Binder design against an MxaD family protein from Cellvibrionales bacterium

Target sequence: MHEIIAQKNIKAPLAMIWALVEDFSNLDWYSPATKVEKIASNNPDRKGEIRRIHMANMPEPVDEVLDRIDSDNHSIYYHIPGTPMANYQVCVSLTDDPDGGVNAKWHASFTEITVEGLTPEMMISIMEDTYSNMLEEISQAVQAG

Starting minibinder: MITKKELLEILREIFKDTYPDFYKKIEKKAKKIETDDEEEVAKFLREIFRDNAIGGLQFSKSFWKKFEKAYKKIKKK

Modelled complex:
């Protein structure tokens, strides 16, 4: 089991941050995304909703599949099929910081690398930076309004 | 473990003809890496994926297929 963790203390109301995070198929705050398609789920809890993310200079979009929204604990769970990381699972969670602000956490896990030449350390390094940048963009979005 | 030289050959095969200006940036960044230590190579790779001009590449199946093909070619030499 390999883990990726990125965290940021965001000086904004938890409800404002959660509004961005829980709107799974809306990535207006994420600058690399050029188009995001929502493939709605038939489930009333939205399990199975897909966000199909198009990015500049990529030949194919990325599909991310919603697994669970836990509004009581401000946590959203999803997975990403078709990555070089087997069983790639993600949780984004928000908690109030006792010293002020909101701790936003991106926590991912995977079991193994499925591409020869690529190591877990290489992939963890890439994804820590990716999720840290996503947290920075969320922070900027909630501060801009 | 992949070395800096091997990684540069892979990235050259993938990017030099398709994204030549980006490849020139890759070469400049590679000069900052002094060892083939896995942590330094991973940091280098992270910086390559940070560029928003090709953002999201870490999720691309087609990119990682090209990466693997190039890697196998290099290891057969």
């Amino acid at each position: 089991m390999h883990e990726i963790i990125a965290q940021k203390n965001i000086k904004a109301p938890l409800a404002m941050i959660w509004a961005l995070v829980e709107d799974f198929s809306n990535l207006d705050w994420y600058s690399p995304a050029t188009k995001v398609e929502k493939i709605a789920s038939n489930n009333p809890d939205r399990k199975g909703e897909i966000r199909r993310i198009h990015m500049a200079n990529m030949p194919e979009p990325v599909d991310e599949v919603l697994d669970r929204i836990d509004s009581d604990n401000h946590s959203i769970y999803y997975h990403i099929p078709g990555t070089p990381m087997a069983n790639y699972q993600v949780c984004v969670s928000l908690t109030d910081d006792p010293d002020g602000g909101v701790n936003a956490k991106w926590h991912a896990s995977f079991t193994e690398i499925t591409v020869e030449g690529l190591t877990p350390e290489m992939m963890i390094s890439i994804m820590e930076d990716t999720y840290s940048n996503m947290l920075e963009e969320i922070s900027q979005a909630v501060q801009a309004g | 473990m992949i070395t800096k030289k091997e990684l540069l050959e892979i990235l050259r095969e993938i990017f030099k003809d398709t994204y030549p200006d980006f490849y020139k940036k890759i070469e400049k960044k590679a000069k900052k890496i002094e060892t083939d230590d896995e942590e330094e190579v991973a940091k280098f790779l992270r910086e390559i994926f940070r560029d928003n001009a090709i953002g999201g590449l870490q999720f691309s199946k087609s990119f990682w297929k090209k990466f693997e093909k190039a890697y196998k070619k290099i290891k057969k030499k």

All structures and outcomes here are computed rather than measured, with shifts in binding reflecting how a model rates each variant's predicted interface.

1. What does L45P+F49Y do in the binder's third helix? Prediction: The variant ranks lower, so the starting design remains the running best. L45 lies against target M122 and I126, whereas proline reaches only I126. Tyrosine at 49 meets I126 just as phenylalanine does. Proline's tendency to disrupt helices is a plausible cause, though neither change is tested alone.

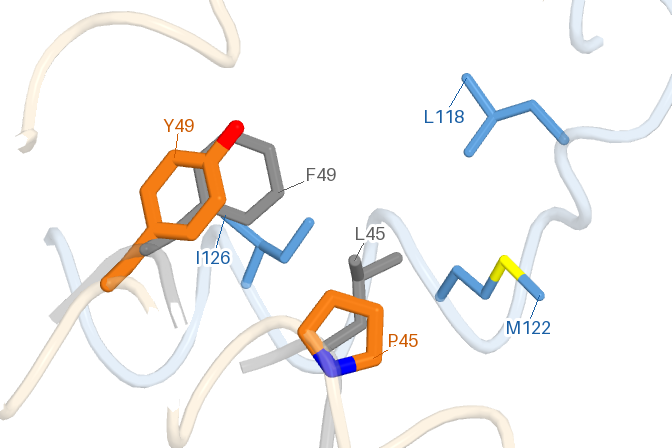
L45P+F49Y is shown beside target L118, M122 and I126, with old side chains gray, new ones orange and target residues blue. In every panel, a dashed line is a polar contact in that particular model; the discussion ignores those that don't recur across predictions.

2. How does E39M+E68Q, in the third and fourth helices, compare? Prediction: It ranks about level and is not kept. Position 39 only grazes the target with either side chain. Q68 removes a negative charge near target E116 and preserves the hydrogen bond to that residue's backbone, but stops packing against it. Any charge relief may be offset by the looser fit.

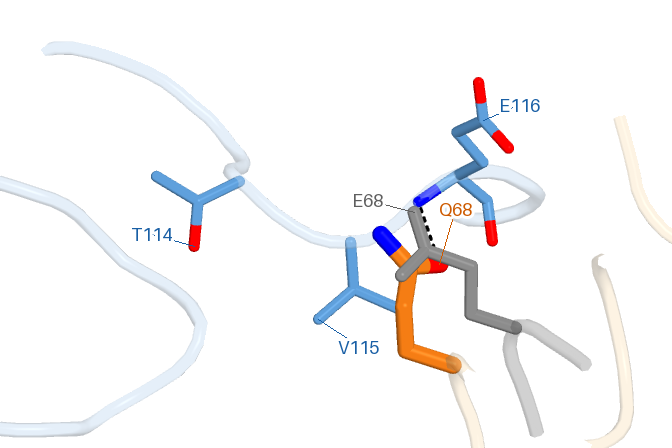
E68Q is shown with target T114, V115 and E116.

3. What happens with F49V alone? Prediction: The rank hardly moves, and F49 stays. Valine still reaches target I126, which binder W64 now touches as well. This hydrophobic contact apparently does not require an aromatic ring.

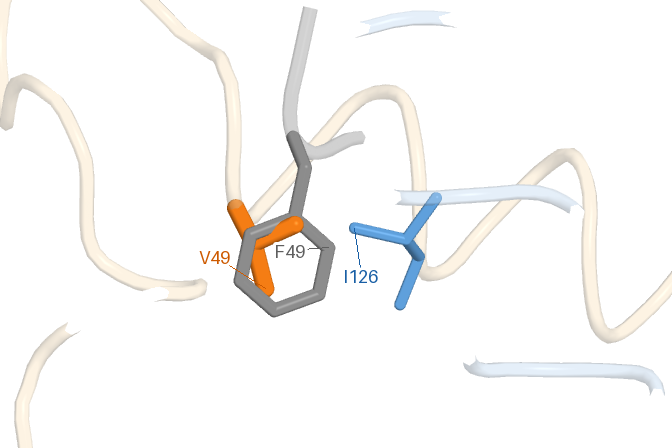
F49V is shown with target I126.

4. What comes of D37S+A70H, in a loop and the fourth helix? Prediction: Modelled binding is about the same, and neither change is kept. Neither position has a lasting contact with the target before or after, which probably explains the tolerance.

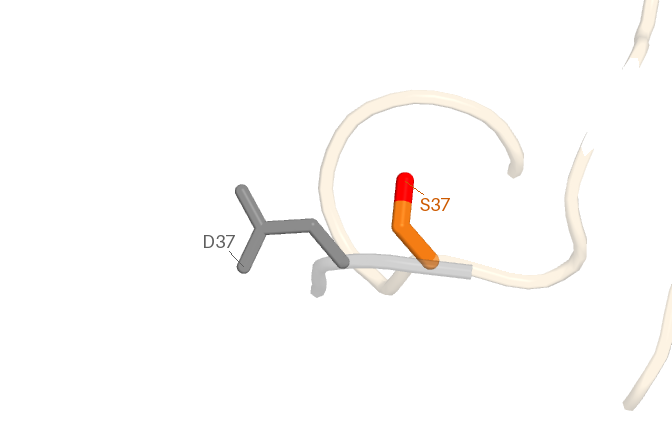
D37S is shown, with no target residue near enough to draw.

5. How does F49L fare? Prediction: It roughly ties with the running best, which stands. Leucine, like valine, takes over the ring's contact with target I126. Binder A42 loses its contacts with target E121 and S125 in both variants, so these seem dispensable.

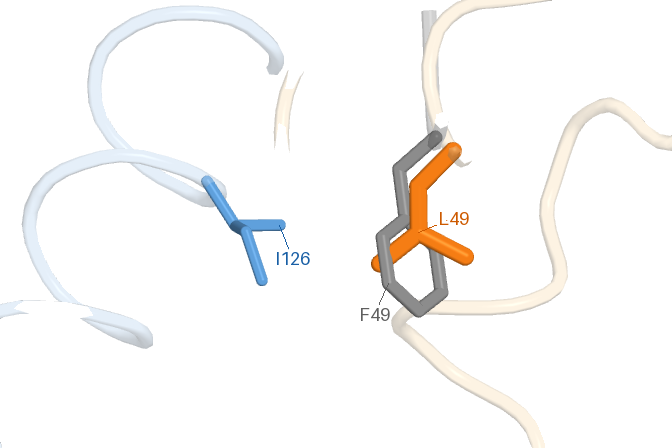
F49L is shown with target I126.

6. What is the effect of K61L+E68H in the fourth helix? Prediction: The pair is predicted to bind worse and is dropped. L61 still touches target G82 but lacks the backbone hydrogen bond that K61 makes to target E60. H68 retains target V115 while losing both the packing and the hydrogen bond with E116. Either loss could be responsible.

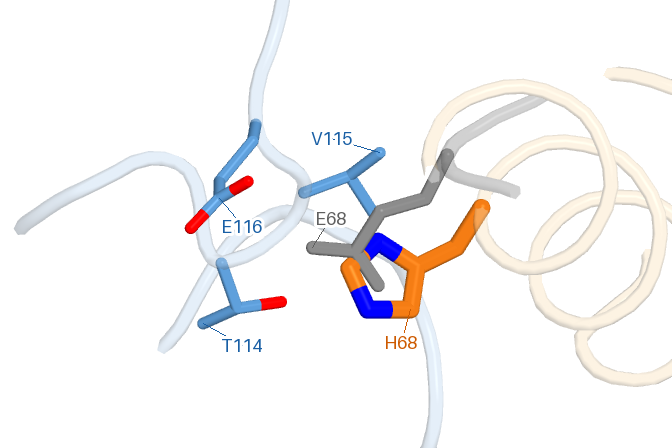
E68H is shown with target T114, V115 and E116.

7. Where does F49G rank? Prediction: It ranks lower, so F49 remains. With no side chain, glycine loses the contact with target I126, and it may also loosen the helix. Together with the valine and leucine results, this suggests that position 49 needs some hydrophobic bulk but is flexible about shape.

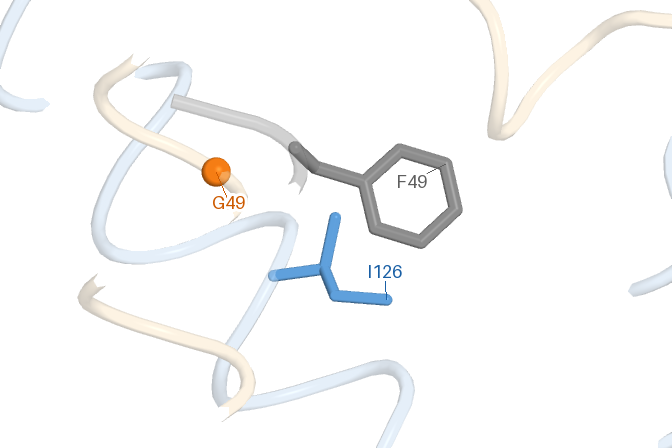
F49G is shown with target I126.

8. What does Q58A+F59L do in the loop before the fourth helix? Prediction: This variant is predicted to bind better and becomes the running best. Alanine gives up glutamine's hydrogen bond to target T130 and only brushes I126, M127 and nearby residues. L59 keeps the phenylalanine's contacts with target V62 and M127, exchanging I80 and T130 for T83. Elsewhere, binder N52 gains target P32, and W64 gains I126. Smaller side chains may let the loop settle more comfortably on this largely nonpolar patch, but the credit belongs to the pair.

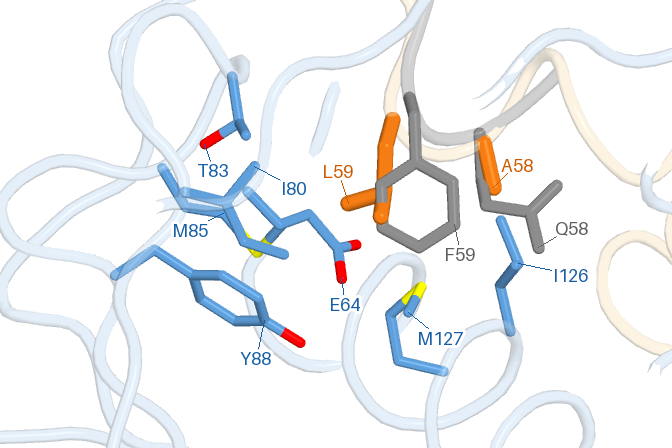
Q58A+F59L is shown with target E64, I80, T83, M85, Y88, I126 and M127.

9. How does E38S+L59N, in the third helix and that same loop, turn out? Prediction: It ranks far lower and is discarded. S38 loses the glutamate's hydrogen bond to target T119 and its packing on E121. N59 touches V62 but no longer T83 or M127. Since E38's contacts also vanish in variants that hold their rank, the likelier cause is a polar amide in leucine's hydrophobic site.

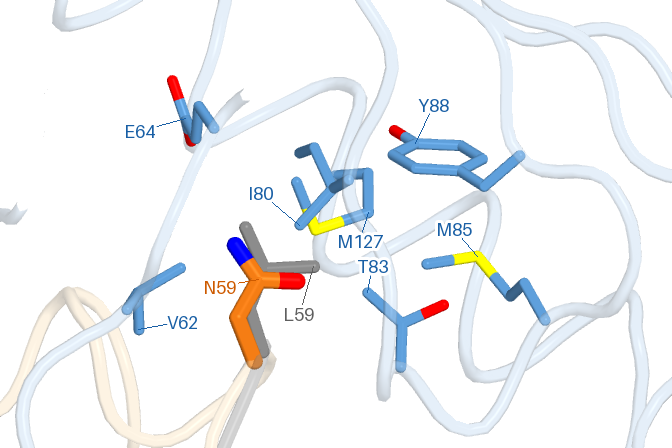
L59N is shown with target V62, E64, I80, T83, M85, Y88 and M127.

10. What follows from G55V+K61L, in the loop and the fourth helix? Prediction: The variant ranks higher, and both changes enter the running best. Valine rests on target P32, where glycine makes no steady contact. Lysine at 61 packs against target G82, while leucine lies on T83 and P84 and forms a hydrogen bond between its backbone and that of G82. Binder L59 also gains target Y88. Added nonpolar contact may explain the gain. K61L also appears in the lower-ranking variant 6, so its value may depend on the accompanying changes.

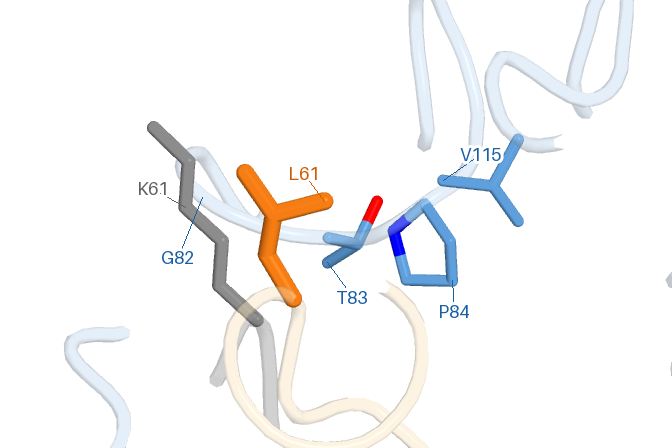
K61L is shown with target G82, T83, P84 and V115.

11. What does the charge reversal E13K do in the first helix? Prediction: The rank is essentially unchanged, and E13 stays. Neither side chain steadily touches the target, so the charge here seems to matter little.

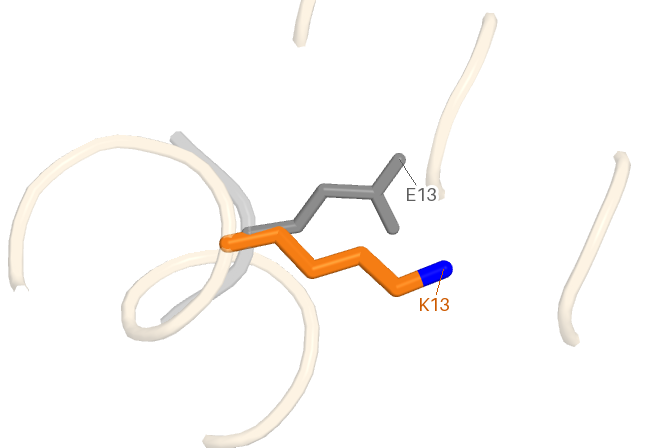
E13K is shown, with no target residue near enough to draw.

12. How does the loop change A53R compare? Prediction: It comes out about even and is not adopted. Position 53 hydrogen-bonds to target N57 through its backbone, which alanine and arginine do alike. The longer side chain adds no contact.

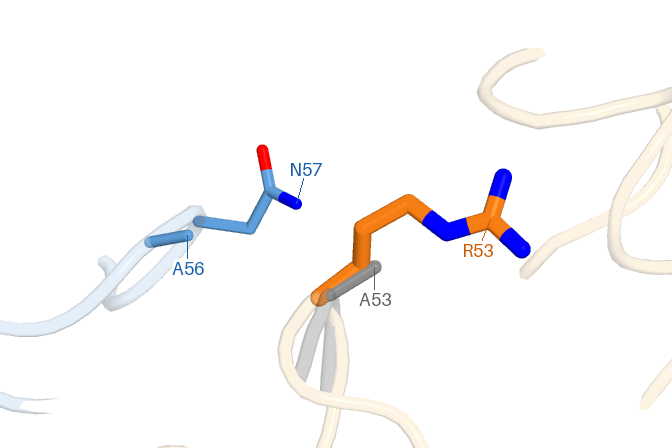
A53R is shown with target A56 and N57.

13. What happens with Y19M, in a loop earlier in the chain? Prediction: Binding is predicted to be better, making this the running best. Methionine loses tyrosine's hydrogen bond to target N57 but still packs against it, and binder L57 regains a contact with target M58. A slimmer, flexible side chain may let the neighboring loops fit together better. The hydrogen bond appears unnecessary.

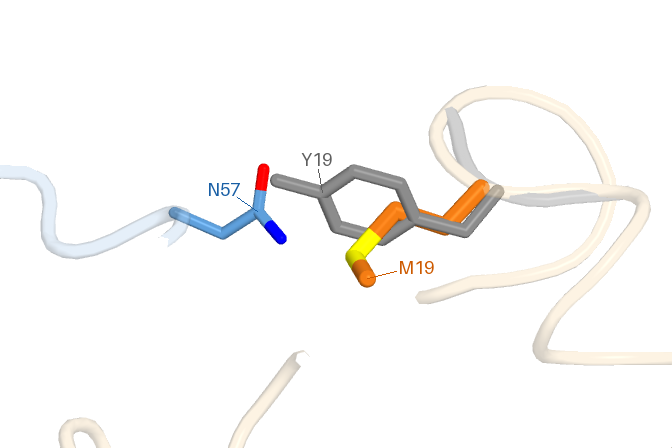
Y19M is shown with target N57.

14. Where does I10V+A53R, in the first helix and the loop, land? Prediction: It ranks alongside the running best, and neither change is carried forward. Position 10 stays clear of the target, and R53 again simply preserves the backbone hydrogen bond to target N57.

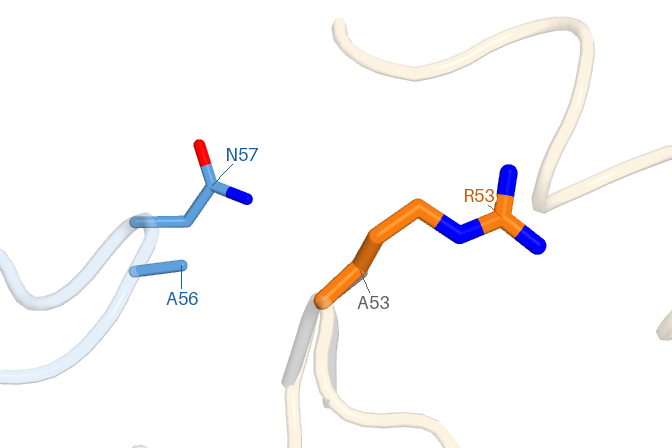
A53R is shown with target A56 and N57.

15. What is the result of A58L+L59Y in the loop? Prediction: The variant is predicted to bind far worse and is set aside. L58 presses on target I126. Y59 keeps M127 but trades T83 and Y88 for M55, V62 and I80. Binder L61 also loses its backbone hydrogen bond to target G82, and binder L57 leaves target M58. The combined bulk may push the loop out of place, echoing variant 8, where smaller residues rank higher.

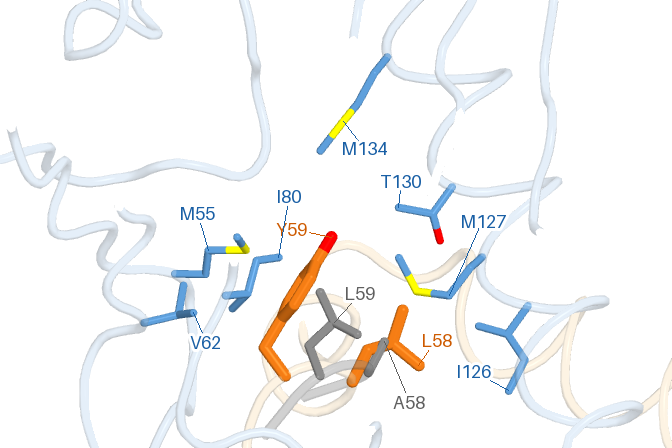
A58L+L59Y is shown with target M55, V62, I80, I126, M127, T130 and M134.

16. How does A42F+R50Y fare in the third helix? Prediction: It ranks lower, leaving the running best as it is. F42 spreads over target E121, M122 and S125 but lacks alanine's backbone hydrogen bond to S125. Y50 touches target N133 and gives up arginine's salt bridge with D129. The lost charge pair is a plausible cause, as is crowding at 42.

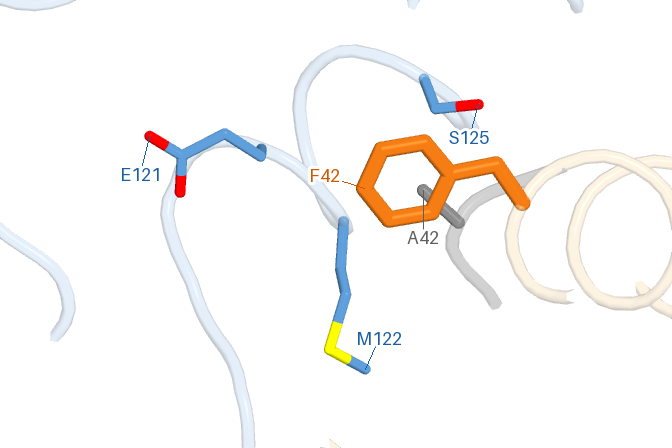
A42F is shown with target E121, M122 and S125.

17. What comes of N52K+K72R, in the loop and the fourth helix? Prediction: There is little difference in rank, and the pair is not kept. K52 retains target P32 and adds a hydrogen bond to S31. R72 preserves lysine's salt bridge with target E116 but loses the packing against it. The main interactions survive, which may explain the tie.

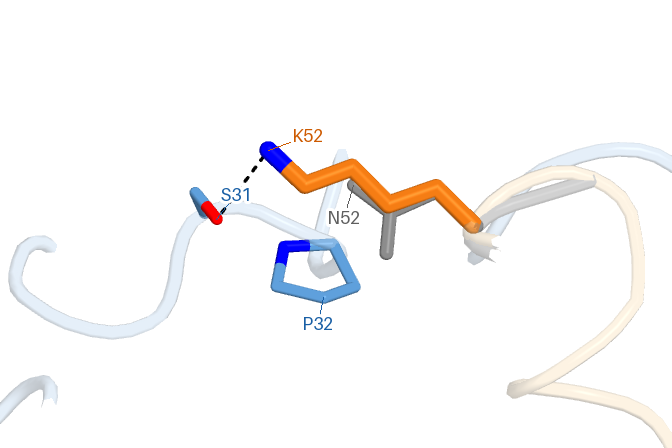
N52K is shown with target S31 and P32.

18. What does Y71N do in the fourth helix? Prediction: Predicted binding is far worse, so Y71 stays. The tyrosine lies across target E116 and G117, whereas asparagine only skims G117. Glycine leaves the target's backbone exposed, and a broad ring probably covers it in a way that a short amide cannot.

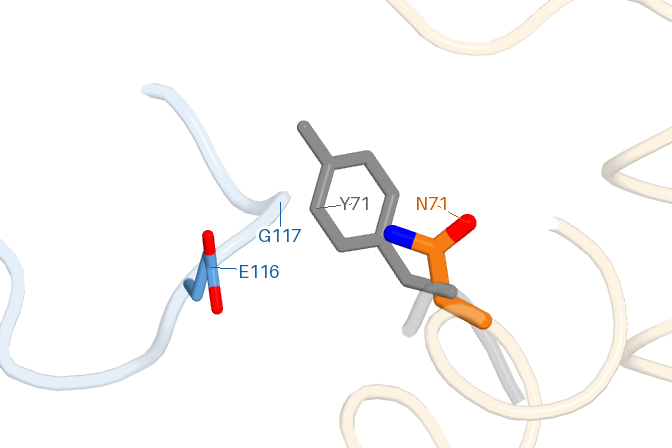
Y71N is shown with target E116 and G117.

19. How does E6I+V55P, in the first helix and the loop, compare? Prediction: It ranks far lower and is not kept. Position 6 has no steady target contact either way, while P55 keeps target P32 and adds M55. These contacts do not explain the drop. Proline may strain the loop, or I6 may disturb the binder's fold.

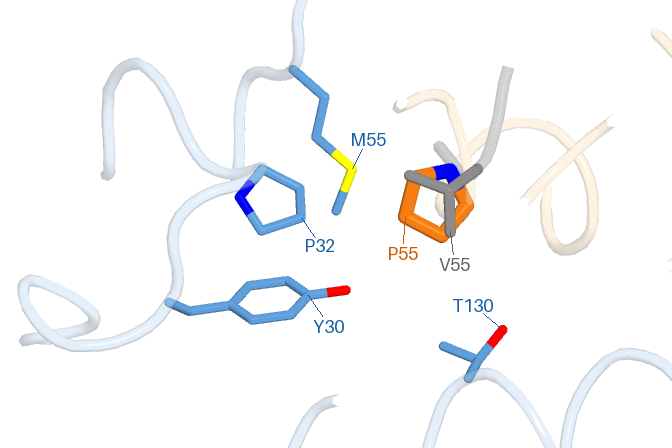
V55P is shown with target Y30, P32, M55 and T130.

The overall best is variant 13, which carries Y19M+G55V+Q58A+F59L+K61L. It ranks far higher than the starting design, and its interface is predicted with confidence.

Final sequence: MITKKELLEILREIFKDTMPDFYKKIEKKAKKIETDDEEEVAKFLREIFRDNAIVGLALSLSFWKKFEKAYKKIKKK

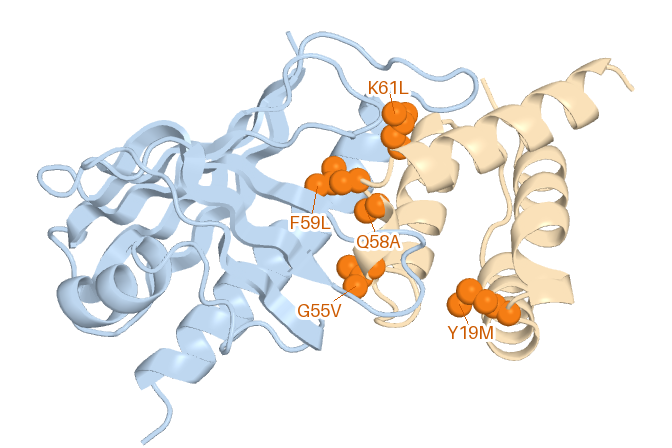
The final complex is shown with the target pale blue, the binder pale orange and side chains that differ from the start as orange spheres.

What does this target want from a binder? The predictions favor modestly sized nonpolar side chains in and just after the binder's central loop: V55 on target P32, a small A58, L59 against T83, Y88 and M127, and L61 on T83 and P84. These arrive in pairs, so their individual shares are uncertain. Methionine at 19, beside target N57, is favored over tyrosine in its own right.

In the third helix, the predictions favor a hydrophobic residue at 49 against target I126, with phenylalanine, leucine and valine all serving. They also support keeping L45 on target M122 and I126, a small A42, and R50 paired with target D129, though that evidence comes from combined changes. In the fourth helix, Y71 over target E116 and G117 has the clearest support, and lysine or arginine at 72 can pair with E116. Binder W64 sits among target P84, L118, M123 and I126, but is never varied.

The predictions argue against glycine at 49 and asparagine at 71. With less certainty, they also disfavor asparagine at 59, bulky residues at both 58 and 59, histidine at 68, and proline at 45 or 55.